# Tuning a helical minibinder against a 2'-5' RNA ligase family protein

The target, a 2'-5' RNA ligase family protein from Chloroflexota: MQALVSTFPKPFEDQILALWQDLKEKFGSRYIENTTVPHFTWHICDSYDLKAVTPLLEKIATEVEPFEIFVEDVGSFISQAPVVYLKIKPNPPLVKLHSRLWLELLPYAHEPNMLYSPGMWRPHITLALQDLSTEQLEAVLTYVGGQKISWRITIDQFSIFQQDANVSSTLLCHFLFGQGKIY

The starting design, a 72-residue minibinder: QSLEELLKELDEEIDDAFKDDPDDRKFFKHLLRKLYEYAKKNNDGSEESRREMRQLFLDFIRGWMEIEDEQK

Predicted structure:
Amino acid sequence: MQALVSTFPKPFEDQILALWQDLKEKFGSRYIENTTVPHFTWHICDSYDLKAVTPLLEKIATEVEPFEIFVEDVGSFISQAPVVYLKIKPNPPLVKLHSRLWLELLPYAHEPNMLYSPGMWRPHITLALQDLSTEQLEAVLTYVGGQKISWRITIDQFSIFQQDANVSSTLLCHFLFGQGKIY
Amino acid sequence: QSLEELLKELDEEIDDAFKDDPDDRKFFKHLLRKLYEYAKKNNDGSEESRREMRQLFLDFIRGWMEIEDEQK
């Protein structure tokens, strides 16, 4: 599985890591630590044609200026297990970049996850998945909601993210907005 | 409905929705045309292929329209 993600600047990264730690200590929820670093996800697929995708993402990043996102409220949904997340409020630069990424990645992404299509995408920061019981959900929502999270975060990069079956997730390539830098 | 007729309808909806936002109107029209070119290249003539390409168009517009409604 490969994905395109953005991470957060230090004050907010540290606050999300503290939330991860709180949920681990209070509710035993730790599966999110397998994702290594707090992030939100633009796009997911089985694999990218990295030879084509790398220069494409560099070009896109060069043409994008840093912009703000607004993180407010906690949400949840139930699939096989409860998922708890922070909501990212849609705004024009976020939506425009997402739509561009979806369309331009279409030729180079094998088996894209359709939940990340323009019509299905719900931008969010996952806090817990896989290891919450239904009985814990209301208490977790109350705890996170009680933090009264309302953040304005500047986003200035995205990265290729890879999850291997037996290894924690890794960030492969990093692209700075306005610069198009690759690592 | 043909992909060309769908493109024309969605192009007109972008004109109406972004009547007062010319930069956004141009941006979304550009993306719609890129999606149309992709759909043309990947349409193998089968009924399934045509249905899949139409869903890509509708999904593209639905996402944009739903986010616009939430901001109101």

The site is a helical stretch of the target, running from P92 to L106, together with the loops around it. Its surface mixes nonpolar residues (V95, W102, L103, L106) with charged ones (K96, R100, E104), while the loops contribute P90, P107 and the turn at P118 and G119.

The starting binder meets it with helices 2 and 3. On helix 2, D24, F27 and F28 gather around the target's K96, L31 and L35 cover L103, K34 pairs with E104, and Y38 reaches L106 and P107. On helix 3, D59 touches the loop at P118, and I67 lies against P90 and V95.

Every structure and binding outcome here is a computational prediction, not a measurement. Each variant makes one swap in the working design, the best so far, and is compared with it.

## 1. D59A

As a result of D59A, predicted affinity falls sharply. The binder's D59, on helix 3, rests against the target's P118 and hydrogen-bonds to S117 and the backbone of G119. Alanine has no side-chain oxygen to accept such bonds, and the variant cannot be placed reliably on the target. The aspartate probably helps locate the starting design against this loop, and it stays.

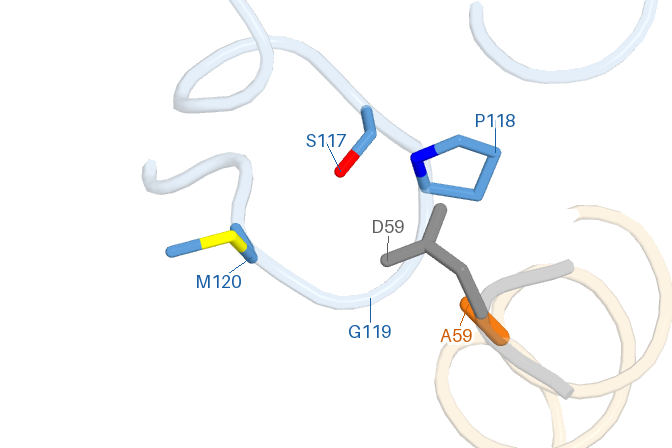
D59A beside the target's S117, P118 and G119, with the old side chain in gray, the new one in orange and target residues in blue. These views use one predicted model apiece and draw its polar contacts as dashes; the discussion ignores those that don't recur across predictions.

## 2. D24Y

Once D24Y is in the sequence, affinity is expected to be much lower. The binder's D24, on helix 2, forms a salt bridge with the target's K96. Tyrosine replaces that negative charge with a bulky neutral ring, and no dependable binding mode emerges. Either the lost charge or the added bulk could be responsible. D24 is kept.

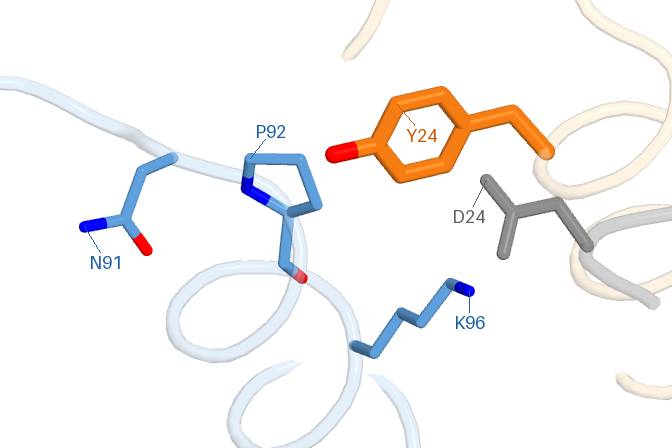
D24Y with the target's N91, P92 and K96.

## 3. D59F

With D59F, the modelled complex seems far more loosely bound. A phenyl ring could in principle stack on the target's P118, but it cannot make the aspartate's side-chain hydrogen bonds, and the binder's position becomes uncertain. Small and large nonpolar replacements both fare badly, which suggests that this spot suits a polar group. The working design is unchanged.

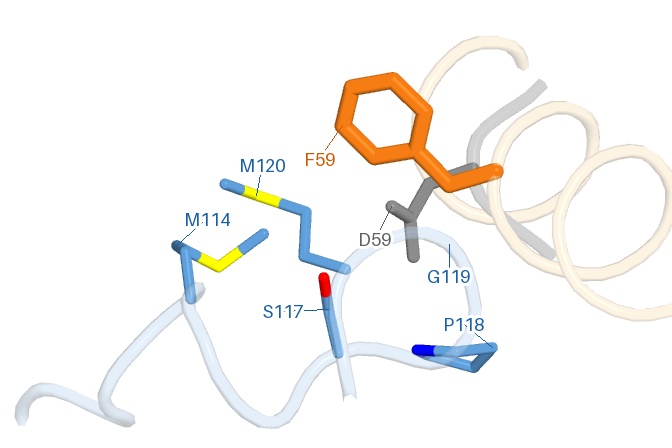
D59F near the target's M114, S117, P118 and G119.

## 4. F27W

F27W brings a large drop in predicted affinity. The binder's F27 lies against the target's K96, whose long hydrocarbon stem makes a good partner for an aromatic ring. Tryptophan keeps the aromatic character, yet the variant has no trustworthy placement. The double ring may be too large, though there are no new contacts to confirm this. Phenylalanine remains.

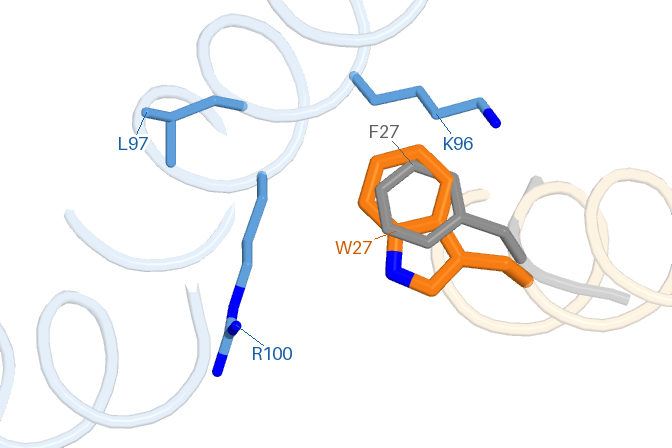
F27W alongside the target's K96, L97 and R100.

## 5. F60I

Once F60I is in place, predicted affinity is higher. The binder's F60, on helix 3, only grazes the target's S99 and P118. Isoleucine sits properly against both and also reaches L103. One turn away, the binder's L56 now meets W102, L103 and P118, so the compact, branched side chain seems to let this part of the helix settle in.

There are costs: the binder's F28 leaves K96, and D59 loses its hydrogen bonds to S117 and the G119 backbone. Those bonds are evidently not essential in this arrangement. F60I joins the working design.

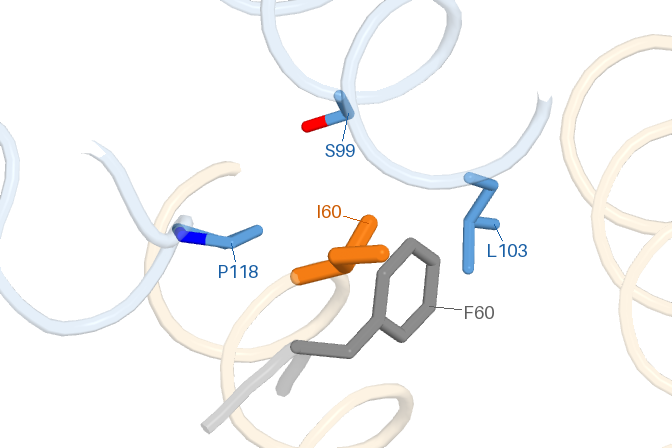
F60I among the target's S99, L103 and P118.

## 6. L56G

With L56G, the complex is predicted to be more loosely bound. Glycine keeps no lasting hold on the target, giving up the leucine's contacts with W102, L103 and P118. The binder's L35 also slips off L103, although its W64 gains V95. The likely cause is an uncovered hydrophobic patch, perhaps compounded by glycine's tendency to destabilize helices. L56 stays.

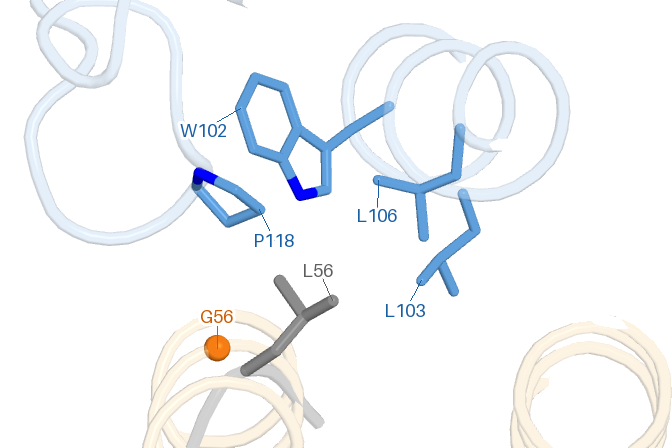
L56G facing the target's W102, L103, L106 and P118.

## 7. L31M

As a result of L31M, computed affinity decreases. The binder's L31, on helix 2, touches the target's R100 and L103. Methionine keeps both and extends to E104, while the binder's F27 gains R100 and its K34 forms a salt bridge with E104.

However, the binder's L35 loses L103 and its I60 loses S99. The longer, more flexible chain may be trading a snug central fit for less useful contacts at the edge. Leucine is retained.

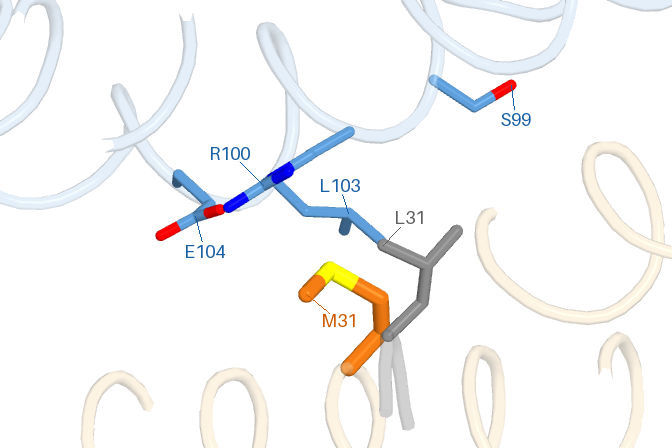
L31M with the target's S99, R100, L103 and E104.

## 8. L31F

Once L31F is in the sequence, affinity is predicted to be far lower. A rigid ring replaces the leucine that fits against the target's R100 and L103, and the binder no longer finds a convincing position. Taken with the methionine result, this suggests that shape matters here as well as hydrophobicity. The swap is dropped.

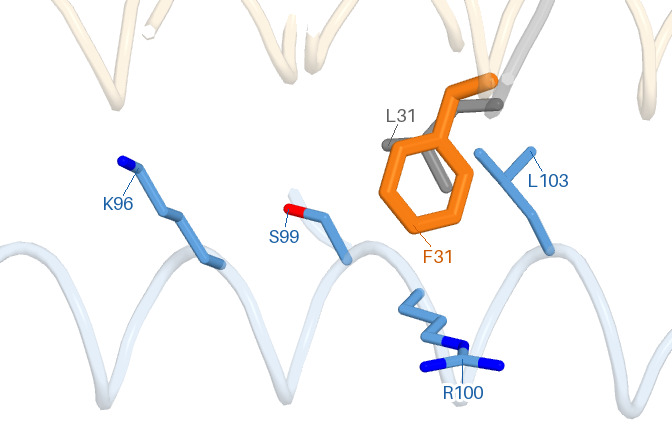
L31F near the target's K96, S99, R100 and L103.

## 9. K34N

With K34N, the modelled complex seems much more loosely bound. In the working design, the binder's K34 rests against the target's E104 without forming a salt bridge. Asparagine is shorter and neutral, and the variant's placement is unreliable. Lysine's reach and its charge near the glutamate may both help, and asparagine is also a poorer helix former. K34 stays.

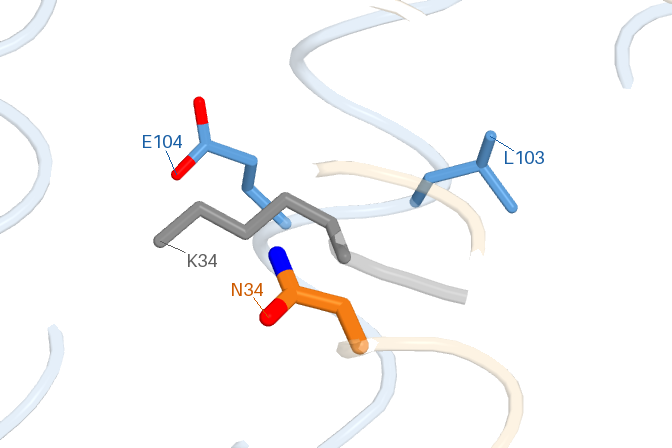
K34N beside the target's L103 and E104.

## 10. D24S

As a result of D24S, predicted affinity declines. The binder's serine still reaches the target's K96, but a hydrogen bond replaces the salt bridge. The loss is milder than with tyrosine, although that was tried in an earlier design. Together they suggest that a small polar group is a partial substitute and that negative charge suits this lysine best. D24 is kept.

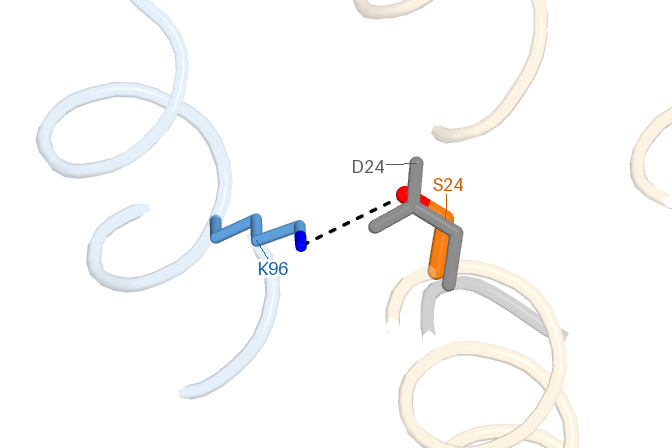
D24S next to the target's K96.

## 11. I67A

Once I67A is introduced, affinity is expected to be higher. The binder's I67, on helix 3, touches the target's P90, N91, P92 and V95. Alanine touches the same residues, so the contacts alone do not explain the gain. A methyl group may fit this close approach more comfortably, and alanine is an excellent helix former. I67A is carried forward with F60I.

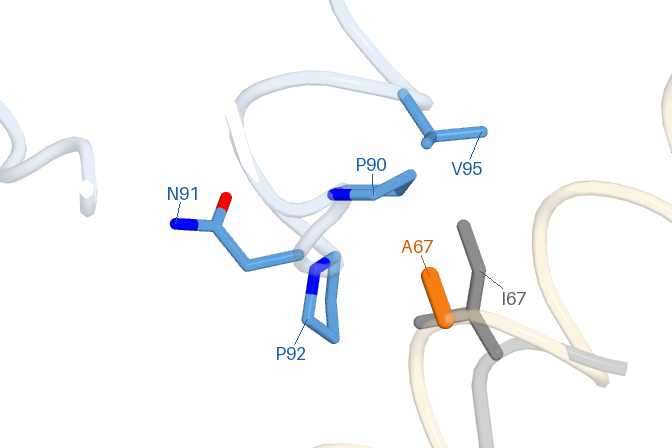
I67A against the target's P90, N91, P92 and V95.

## 12. F27Y

With F27Y, the complex is predicted to be far more loosely bound. The binder's F27 now lies against the target's K96 and R100. Tyrosine keeps both and adds a hydrogen bond to the K96 backbone, while the binder's K34 gains a salt bridge with E104.

These additions do not account for the decline. Since tryptophan also fares badly, the space may not tolerate a ring that is larger or more polar than phenylalanine's. F27 stays.

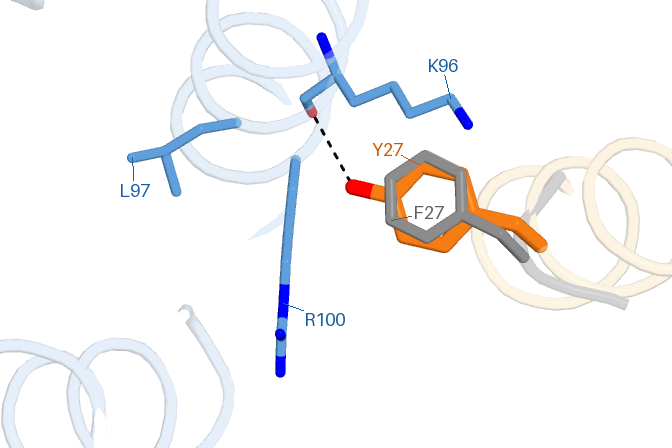
F27Y alongside the target's K96, L97 and R100.

## 13. I60L

I60L causes a steep fall in computed affinity. The binder's leucine meets the same target residues as its isomer, S99, L103 and P118, so a change of partners is not the explanation. Isoleucine branches right next to the backbone, whereas leucine and the original phenylalanine branch one carbon farther out, and that may determine the fit. I60 remains.

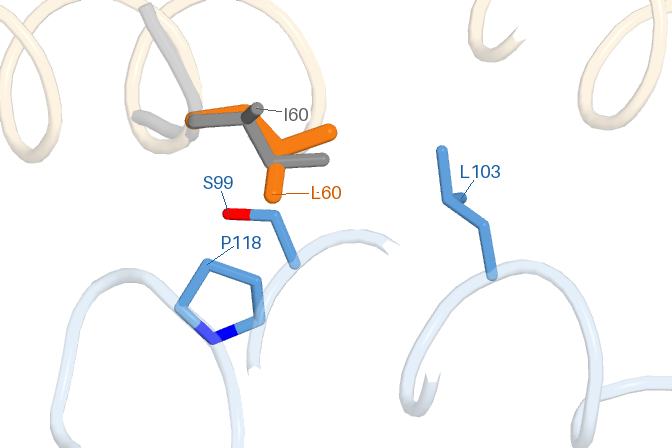
I60L among the target's S99, L103 and P118.

## 14. W64M

Once W64M is in the sequence, predicted affinity is much higher. The binder's W64, on helix 3, touches the target's P92 and K96. Methionine keeps both with a slimmer, flexible chain, and the binder's F28 returns to K96. Removing the bulky indole plausibly lets both helices close around the lysine. W64M enters the working design.

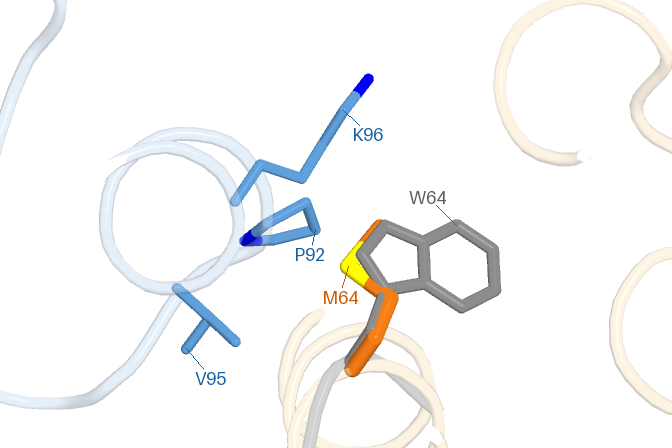
W64M with the target's P92, V95 and K96.

## 15. G63D

With G63D, the modelled complex seems about as tightly bound as before. The binder's G63, on helix 3, only brushes the target's V95. Aspartate reaches the nearby loop and hydrogen-bonds to the backbone of G119. The cost of drawing a charged group out of water may cancel the benefit. With no clear gain, the working design keeps glycine.

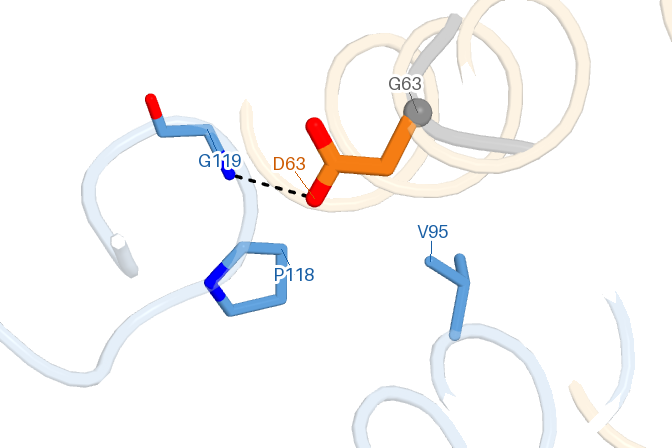
G63D near the target's V95, P118 and G119.

## 16. M64L

As a result of M64L, predicted affinity drops steeply. The binder's leucine still touches the target's P92 and K96, and its E68 gains P92, but F28 loses K96 again. That contact is missing with both tryptophan and leucine here, which suggests that methionine's unbranched chain leaves the room F28 needs. M64 stays.

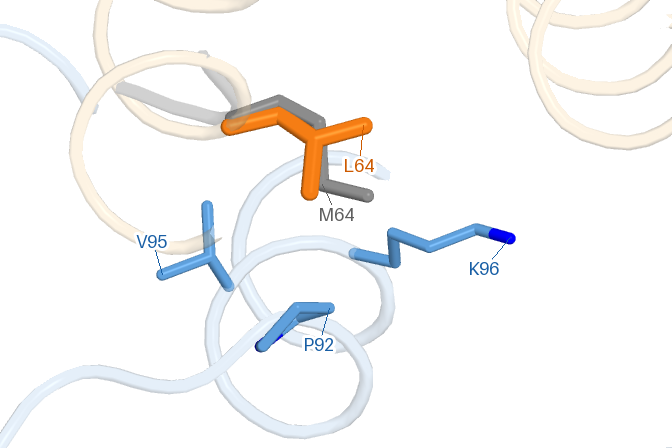
M64L with the target's P92, V95 and K96.

## 17. Q71E

Once Q71E is made, expected affinity is essentially unchanged. The binder's Q71, near the end of helix 3, leans on the target's P92, and glutamate does the same. The two side chains are similar in shape, and proline offers the new charge no partner, which probably explains the indifference. Glutamine is kept.

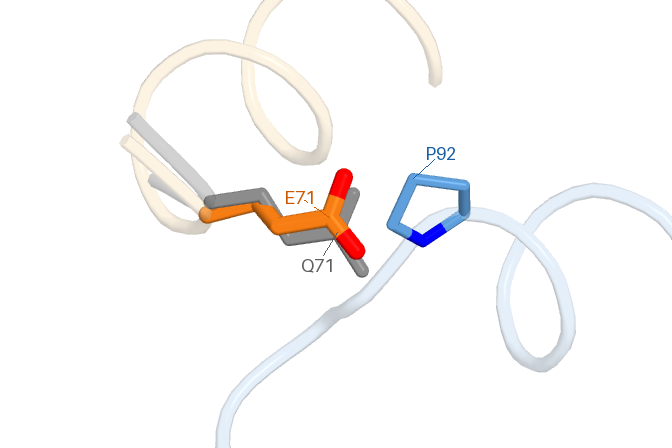
Q71E beside the target's P92.

## 18. L31S

With L31S, the complex is predicted to be much more loosely bound. The binder's L31 spans the target's S99, R100 and L103, whereas serine only skims L103. The binder's F27 moves from K96 to L103, F28 loses K96, and L35 loses L103. New contacts from its D24 to K96, including a neighboring salt bridge made by D21, do not compensate. A small polar residue seems to leave a hollow that unsettles helix 2, and L31 is retained.

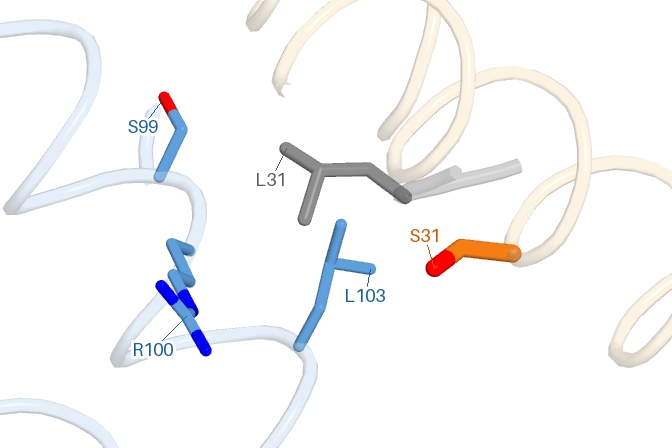
L31S facing the target's S99, R100 and L103.

## What this target wants

The best design carries F60I, W64M and I67A. It is predicted to bind far better than the start, and its interface is modelled with confidence.

Its sequence: QSLEELLKELDEEIDDAFKDDPDDRKFFKHLLRKLYEYAKKNNDGSEESRREMRQLFLDIIRGMMEAEDEQK

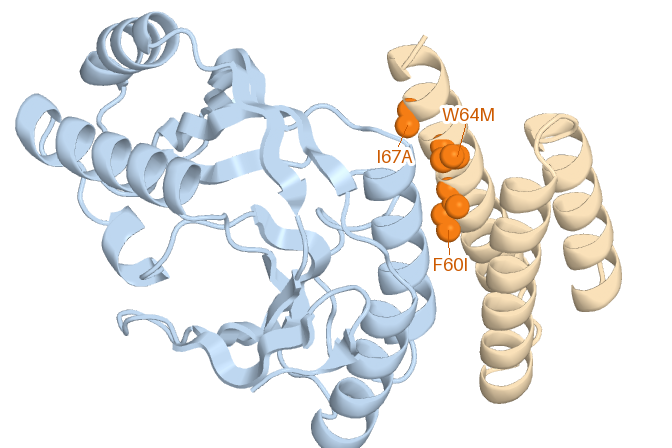
The final complex, with the target in pale blue, the binder in pale orange and the side chains that differ from the start as orange spheres.

The predictions favor a closely fitted hydrophobic center around the target's L103. The binder supplies it with L31, L35, L56, F57 and I60, while L56 and I60 also reach P118 and Y38 covers L106 and P107. Shape matters: position 31 prefers leucine to methionine, phenylalanine or serine, position 60 prefers isoleucine to leucine or phenylalanine, and position 56 prefers leucine to glycine.

Around the target's K96, the predictions favor a negative charge at binder position 24, phenylalanine at 27 and a slim methionine at 64, with F28 in contact alongside them. Facing the target's P90 to V95, a small alanine suits position 67. Aspartate at 59 and lysine at 34 are also worth keeping, although the final model shows neither the side-chain hydrogen bonds of D59 nor a steady target contact for K34. Positions 63 and 71 tolerate the acidic swaps tried.

The changes to avoid are new bulky rings at 24, 27, 31 and 59, hollowing out the center, and removing charges that face the target. An extra hydrogen bond or salt bridge is no guarantee of progress: all the predicted gains come from replacing a hydrophobic side chain with a smaller one that appears to fit better.